Designing a nanobody against an Arf-GAP domain and FG repeat-containing protein

The target was arf-GAP domain and FG repeat-containing protein 2-like, from Clupeocephala, possibly a single domain of it.

Target sequence: MSNRKHRDNQEICARKVRELAQTGVNKHCFECNQPGVTYIDITVGCFVCTSCSGMLRGLNPPHRVKSISMTTFSQQEVEFLQNHGNEVNDRSTSSLHK

Starting nanobody, numbered sequentially like the target: QVQLQESGGGLVAAGGSLRLSCAASGNVLSVLVFGWYRQAPGKERELVASILGLDTIEYADSVKGRFTISRDNAKNTVYLAMASLKPEDTAVYYCAAGYLKRARTGWIRPEAMDYWGQGTQVTVSS

Computed backbone of the complex, before any changes:
Amino acid sequence: MSNRKHRDNQEICARKVRELAQTGVNKHCFECNQPGVTYIDITVGCFVCTSCSGMLRGLNPPHRVKSISMTTFSQQEVEFLQNHGNEVNDRSTSSLHK
Amino acid sequence: QVQLQESGGGLVAAGGSLRLSCAASGNVLSVLVFGWYRQAPGKERELVASILGLDTIEYADSVKGRFTISRDNAKNTVYLAMASLKPEDTAVYYCAAGYLKRARTGWIRPEAMDYWGQGTQVTVSS
């Protein structure tokens, strides 16, 4: 795979993640509900603020967190985030299917 | 709604191997946790292995090193590869799936599985 194709894919994935972060309830931190998400809890597929990202990293077991602006995302990670996010992860199964 | 169907159970000699499959259908892309549980006669159902999110895997101590959980997202199928089987592994094995639920303390964790398969019998002869 050429370096140009790899770089283009990374840019596409990064753009998709930034777009997801501004979609609906993802704009508010999953943990504290403050506006302005800057990190992703990639363990569970949530968008969070910087303060909560630090707390999540310090848990036992720790969650993996990734900066929305400062890291790269694989296509697999983008698909995971597309199918989760703050709304989906907050719902019970009984309310989703009625 | 998520439907789960196990397959691959049967009778196997001690020291043998089996691979269980769990086909998932319905609204599966939002499922956060997949797991395998087992229940022997007269015993409570116990966790065997689980996958949280993309790649966070847990095993019961009794199966660690012998069993491997894996997933094929293209087929919406979760597997349990069982090796070095022992008579004490004899049980009905259940596939289960769940969503993330908020804990009272704000810590996000799966509390209970929301969907269960019908189970598949595994019998390990001595």

Nothing here was measured; every structure and every effect on binding is a prediction.

The first candidate, L54K+Y99I, was a large predicted downgrade from the parent, the best design so far. The binder's L54, in CDR2, had rested against the target's helical Q76, E77 and F80, while Y99 in CDR3 only grazed target R91 and H97. The candidate could not be placed reliably, perhaps because lysine covered the phenylalanine ring poorly.

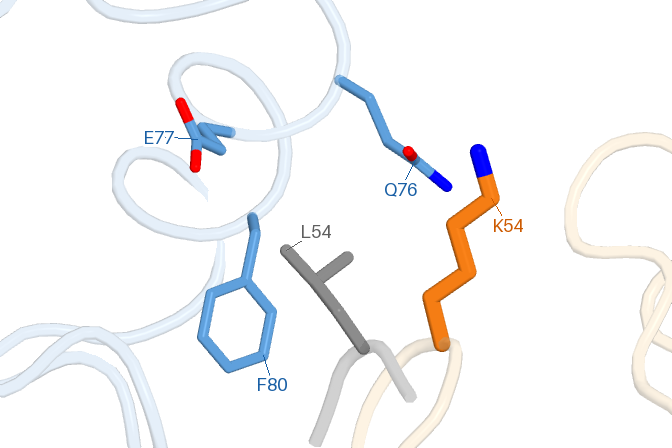
L54K overlaid on the parent's pose near Q76, E77 and F80, with old side chains gray, new ones orange and target residues blue. The close-ups each come from a single predicted structure, whose polar contacts are dashed; only those that persist from model to model count as bonds in the text.

With R102K+Y115F applied, predicted binding stayed about level. The pose shifted, and these CDR3 positions gave up a backbone hydrogen bond and packing at target F30 and a faint touch on H97. Those contacts appeared dispensable, but the parent was kept.

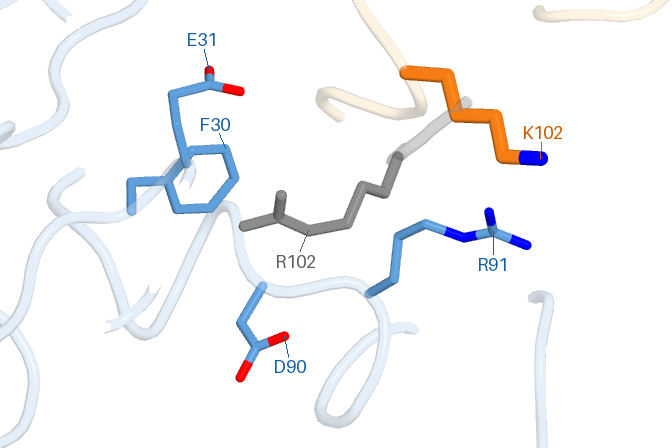
R102K with target F30, E31, D90 and R91.

For G53F+Y99W, computed binding was far weaker than the parent's, with no dependable pose. The binder's G53 had lain just within reach of target T43 and F80. A ring there may have crowded the interface, though the larger tryptophan could also have contributed.

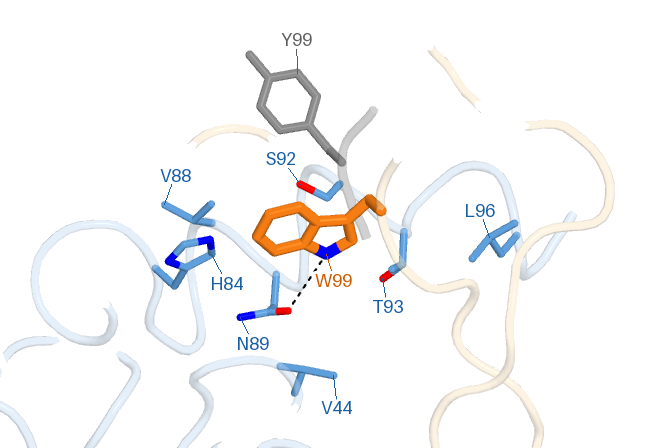
Y99W with target V44, H84, V88 and N89.

V31P+T56A+L100Y was judged worse in predicted binding, and its placement was uncertain. The binder's V31 and T56 had only brushed the target, whereas L100 had leaned on target V44 and N89. Tyrosine may have been too bulky, or proline may have distorted CDR1.

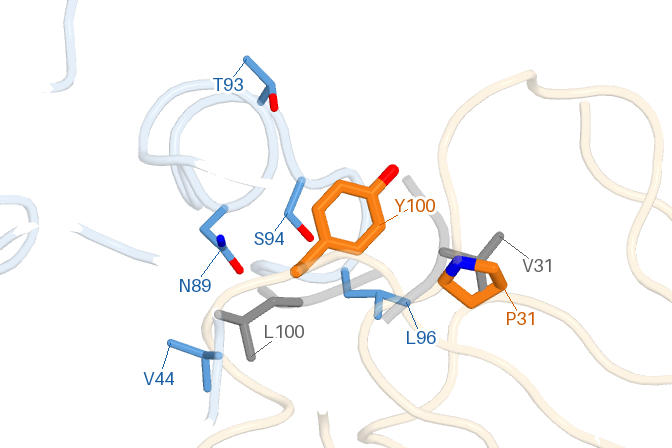
L100Y and V31P with target V44, N89 and T93.

L32V+L54I+Y115W amounted to a predicted downgrade and yielded no trustworthy pose. Both leucines had contacted target F80, with L32 in CDR1 also reaching V44; Y115 was peripheral. Valine and isoleucine are hydrophobic too but branch nearer the backbone, so shape may have mattered.

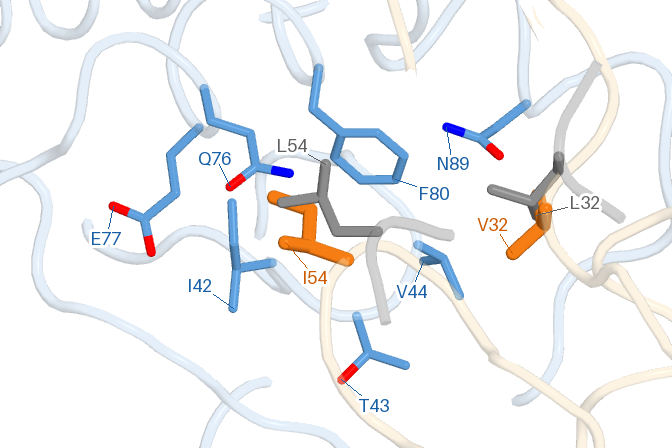
L54I and L32V with target V44, Q76, E77 and F80.

When L32R+R102V was introduced, expected binding fell and the pose became unclear. The binder's R102 contact with target F30 had already seemed expendable, so suspicion fell on placing a charged arginine against the target's nonpolar V44 and F80.

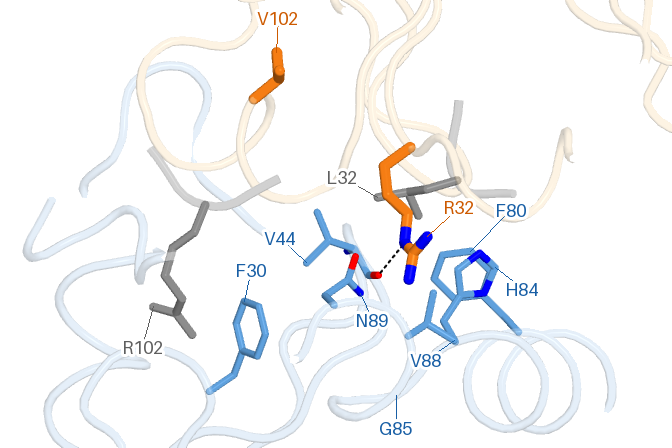
L32R and R102V with target F30, V44 and F80.

The modelled binding of L29Y+S30D+Y99R was weaker than the parent's. In CDR1, L29 had lain against target N83, with S30 skimming N83, H84 and V88. A ring and two charges arrived together, and without a credible pose their effects could not be separated.

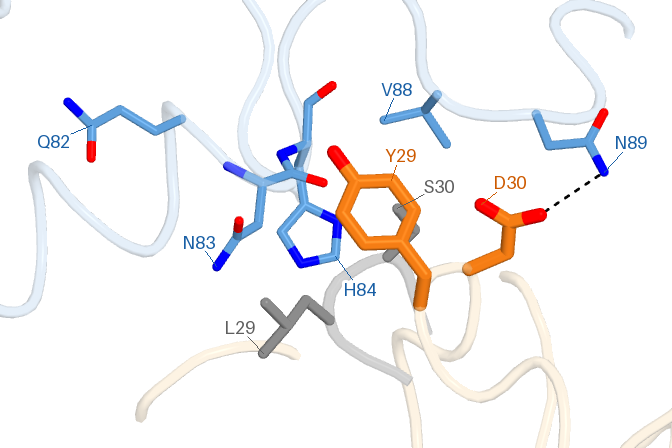
L29Y and S30D with target N83, H84 and V88.

L54Y+D114N was rated far worse in predicted binding and found no convincing placement. The binder's D114 had hardly reached target T93, so the likelier cause was a tyrosine too large for leucine's place beside target Q76, E77 and F80.

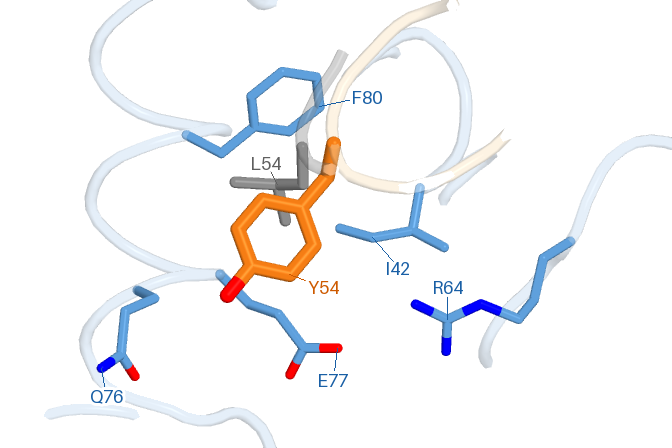
L54Y with target Q76, E77 and F80.

L54K+D55E was another large predicted downgrade, again without a reliable pose. The binder's D55 had formed a salt bridge with target R64. Glutamate preserved the negative charge, which pointed toward the lysine, although the longer acid may also have fitted badly.

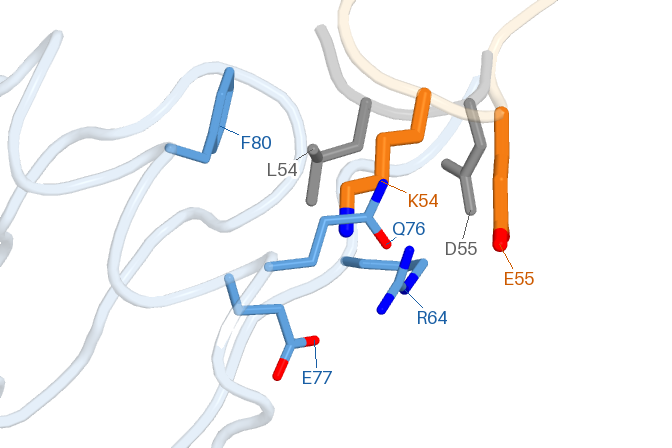
L54K and D55E overlaid on the parent's pose near target R64, Q76, E77 and F80.

On applying L29P+L32Q+D55N, computed binding dropped sharply and the pose was unresolved. The replacements stiffened CDR1 beside target N83, put a polar amide at V44 and F80, and removed the charge facing R64. Any could have been costly.

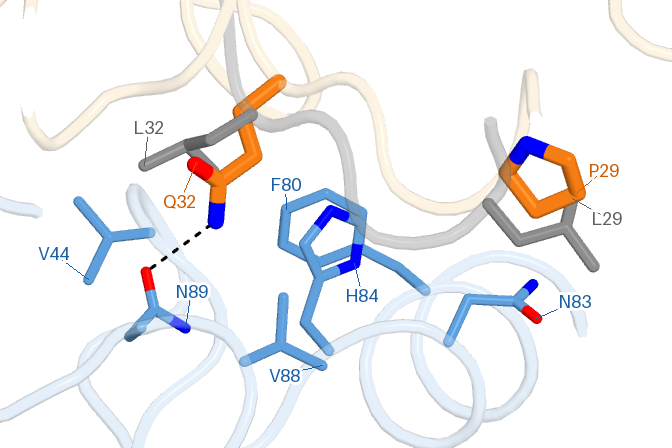
L32Q and L29P with target V44, F80 and N83.

For L29A+L100V, predicted binding was stronger, and this candidate became the parent. The smaller side chains made lighter contact, A29 with target N83 and H84, and V100 with T93. The pose shifted: binder R102 lost its hydrogen bond, while K101 settled against target F30 and V44 and hydrogen-bonded to the G85 backbone. Reduced bulk may have allowed this rearrangement.

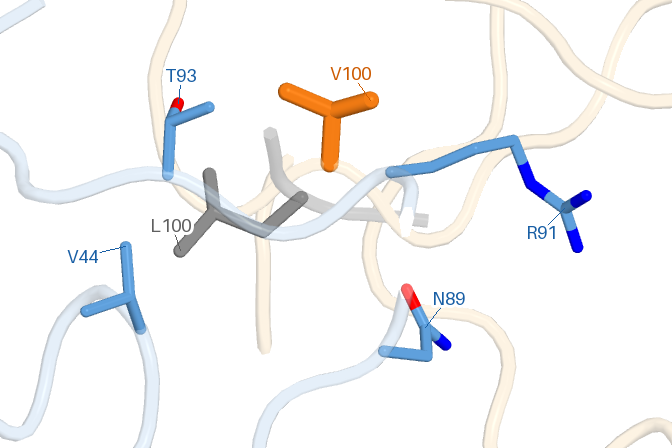
L100V with target V44, N89, R91 and T93.

L54K+D55R+V100E was judged far worse in modelled binding and could not be positioned with confidence. Besides removing the leucine at target F80, it exchanged the salt bridge to R64 for likely repulsion and added an acid near T93.

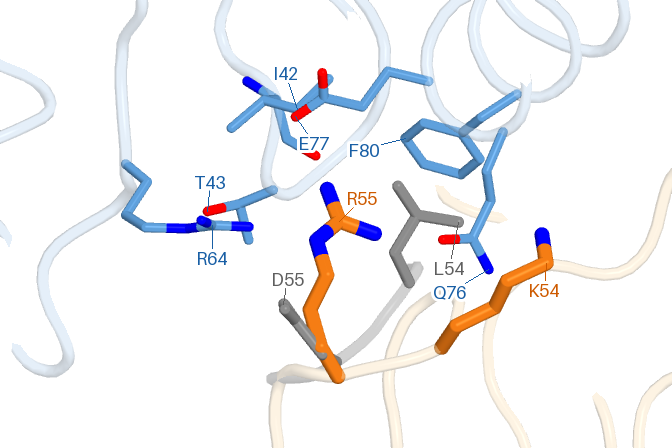
L54K and D55R overlaid on the parent's pose near target R64, Q76, E77 and F80.

S30K+Y99L+V100G was a predicted upgrade and became the parent. Where serine had only skimmed the target, binder K30 lay along N83 and hydrogen-bonded to its backbone, plausibly thanks to its greater reach. L99 and G100 made no lasting contact. In the shifted pose, binder K101 left target F30, V44 and G85 for T93, and binder R104 moved against F30. No single replacement could be credited.

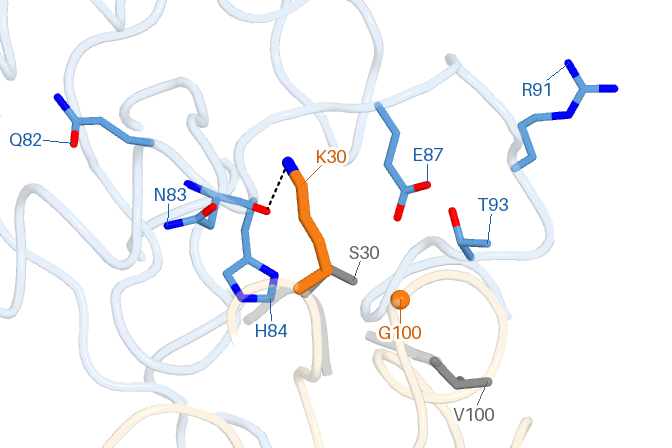
S30K and V100G with target N83, H84 and T93.

With L32K+L52V+T56A applied, expected binding fell steeply and no firm pose emerged. The binder's L32 had covered target V44, F80 and H84, while L52 lay against T43 and V44, and T56 grazed T43. Charging one leucine and shortening the other probably weakened this cluster.

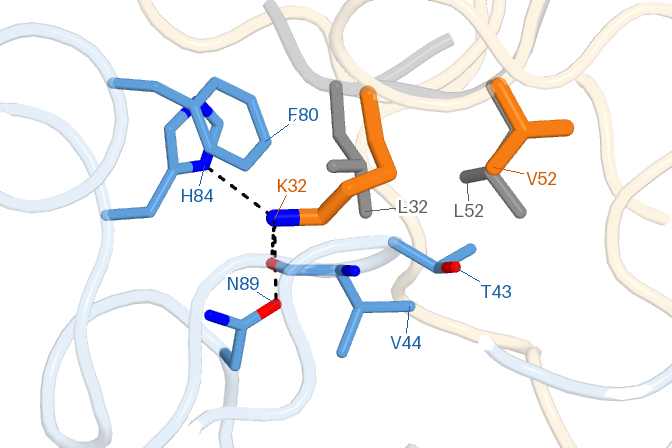
L32K and L52V with target T43, V44, F80 and H84.

For R104Y+M113E, computed binding exceeded the parent's, and both replacements were carried forward. The binder's R104 had contacted target F30, V44 and the G85 backbone, whereas Y104 merely brushed E31. As the pose shifted, binder K101 returned to that site and the A29 backbone hydrogen-bonded to target H84. Removing arginine may have freed the site for lysine. Position 113 made no stable contact before or after, leaving its role unexplained.

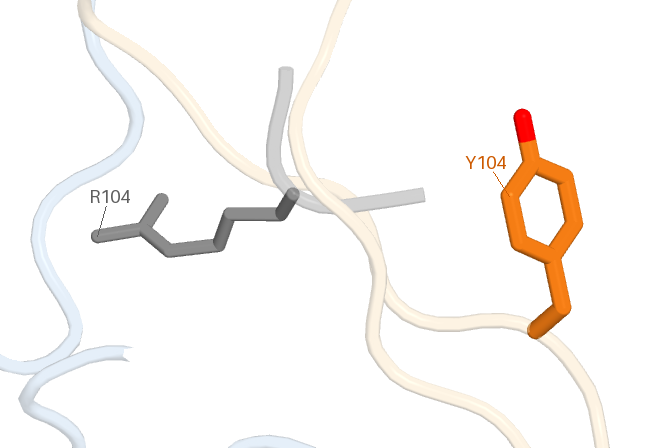
R104Y, with the earlier binder overlaid on the new pose and no target residue near enough to draw.

K30L+A103E+W107V was rated far worse in predicted binding. The binder's L30 still touched target N83 but could not supply lysine's hydrogen bond, and E103 lost alanine's contact with target F30. Position 107 had no persistent contact either way. The pose moved and binder K101 lost its packing, possibly because glutamate was unwelcome beside the aromatic ring.

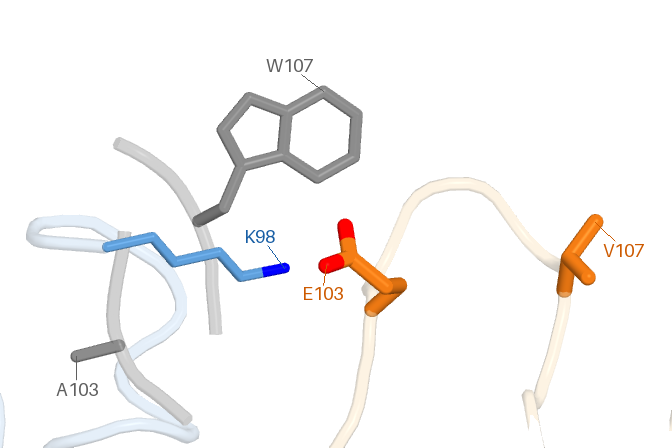
A103E and W107V near target K98, with the earlier binder overlaid on the new pose.

K101F+R102W was a large predicted downgrade. The binder's K101 had laid its carbon chain against target F30, V44 and C46 while hydrogen-bonding to the G85 backbone. Phenylalanine, lacking a side-chain donor, kept only V44, which probably explained much of the loss. Position 102 traded a faint touch on target F30 for one on T93, and the backbone bond to H84 passed from binder A29 to K30 as the pose shifted.

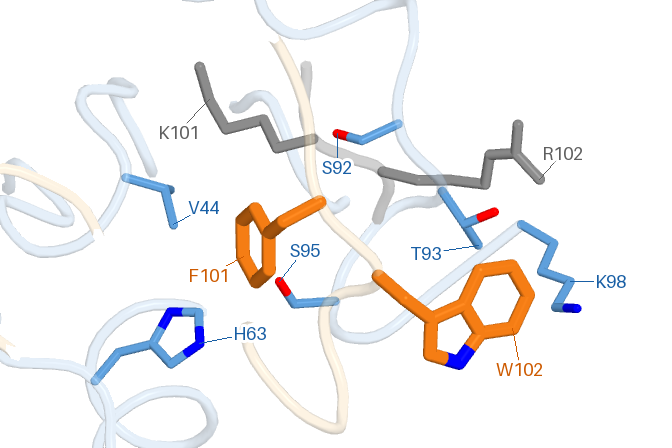
K101F and R102W near target V44, H63 and T93, with the earlier binder overlaid on the new pose.

When L32Q+Y104L was applied, modelled binding dropped greatly. The binder's Q32 hydrogen-bonded to target H84 and the V44 backbone, and L104 gained a backbone bond to E31 and packing against E31, M55, L56 and L59. However, the shifted pose separated position 32 from target F80 and binder K101 from V44 and C46. The new contacts apparently did not compensate.

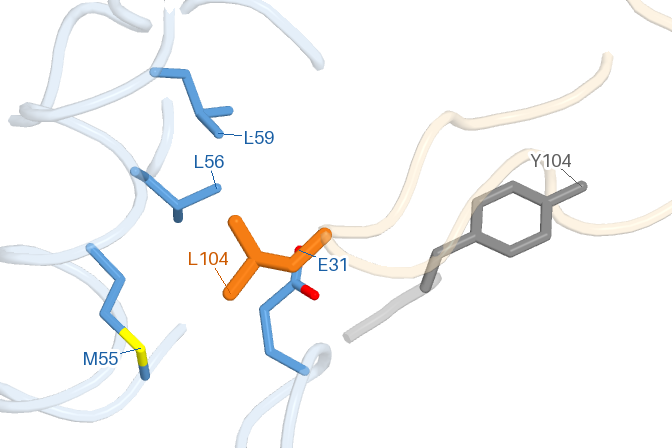
Y104L near target E31, M55, L56 and L59, with the earlier binder overlaid on the new pose.

The best design overall carried L29A+S30K+Y99L+L100G+R104Y+M113E. Its predicted binding was far better than the starting nanobody's, and its interface was modelled with confidence.

Final sequence: QVQLQESGGGLVAAGGSLRLSCAASGNVAKVLVFGWYRQAPGKERELVASILGLDTIEYADSVKGRFTISRDNAKNTVYLAMASLKPEDTAVYYCAAGLGKRAYTGWIRPEAEDYWGQGTQVTVSS

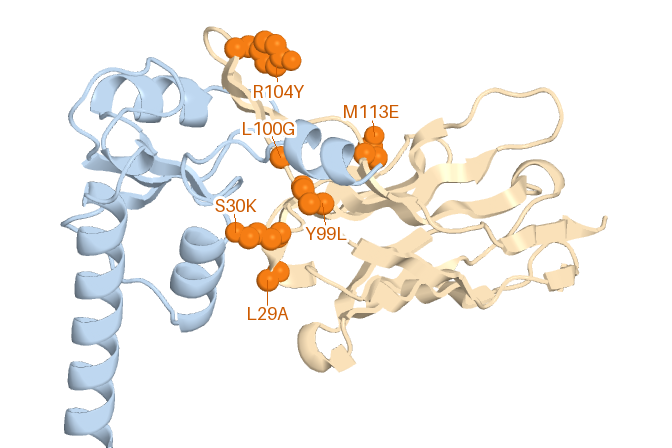
The final complex, with the target pale blue, the binder pale orange and side chains differing from the start as orange spheres.

The predictions favored binder leucines at 32, 52 and 54, covering target T43, V44 and F80 and neighboring Q76, E77 and H84. They also favored two lysines that combined packing with a hydrogen bond to the target backbone: K30 at N83, and K101 at F30, V44, C46 and G85. Small residues suited binder positions 29, 100 and 103, with A29 bonding through its backbone to target H84 and A103 resting on F30. Binder L99 ended up against target N89. The early salt bridge from binder D55 to target R64 was not among the final contacts.

Because replacements always came in groups, these preferences remained inferences. The predictions disfavored charged, polar, aromatic or beta-branched substitutes within the leucine cluster, an aromatic ring in place of K101, an acid at 103, and new peripheral contacts gained at the expense of target V44 and F80.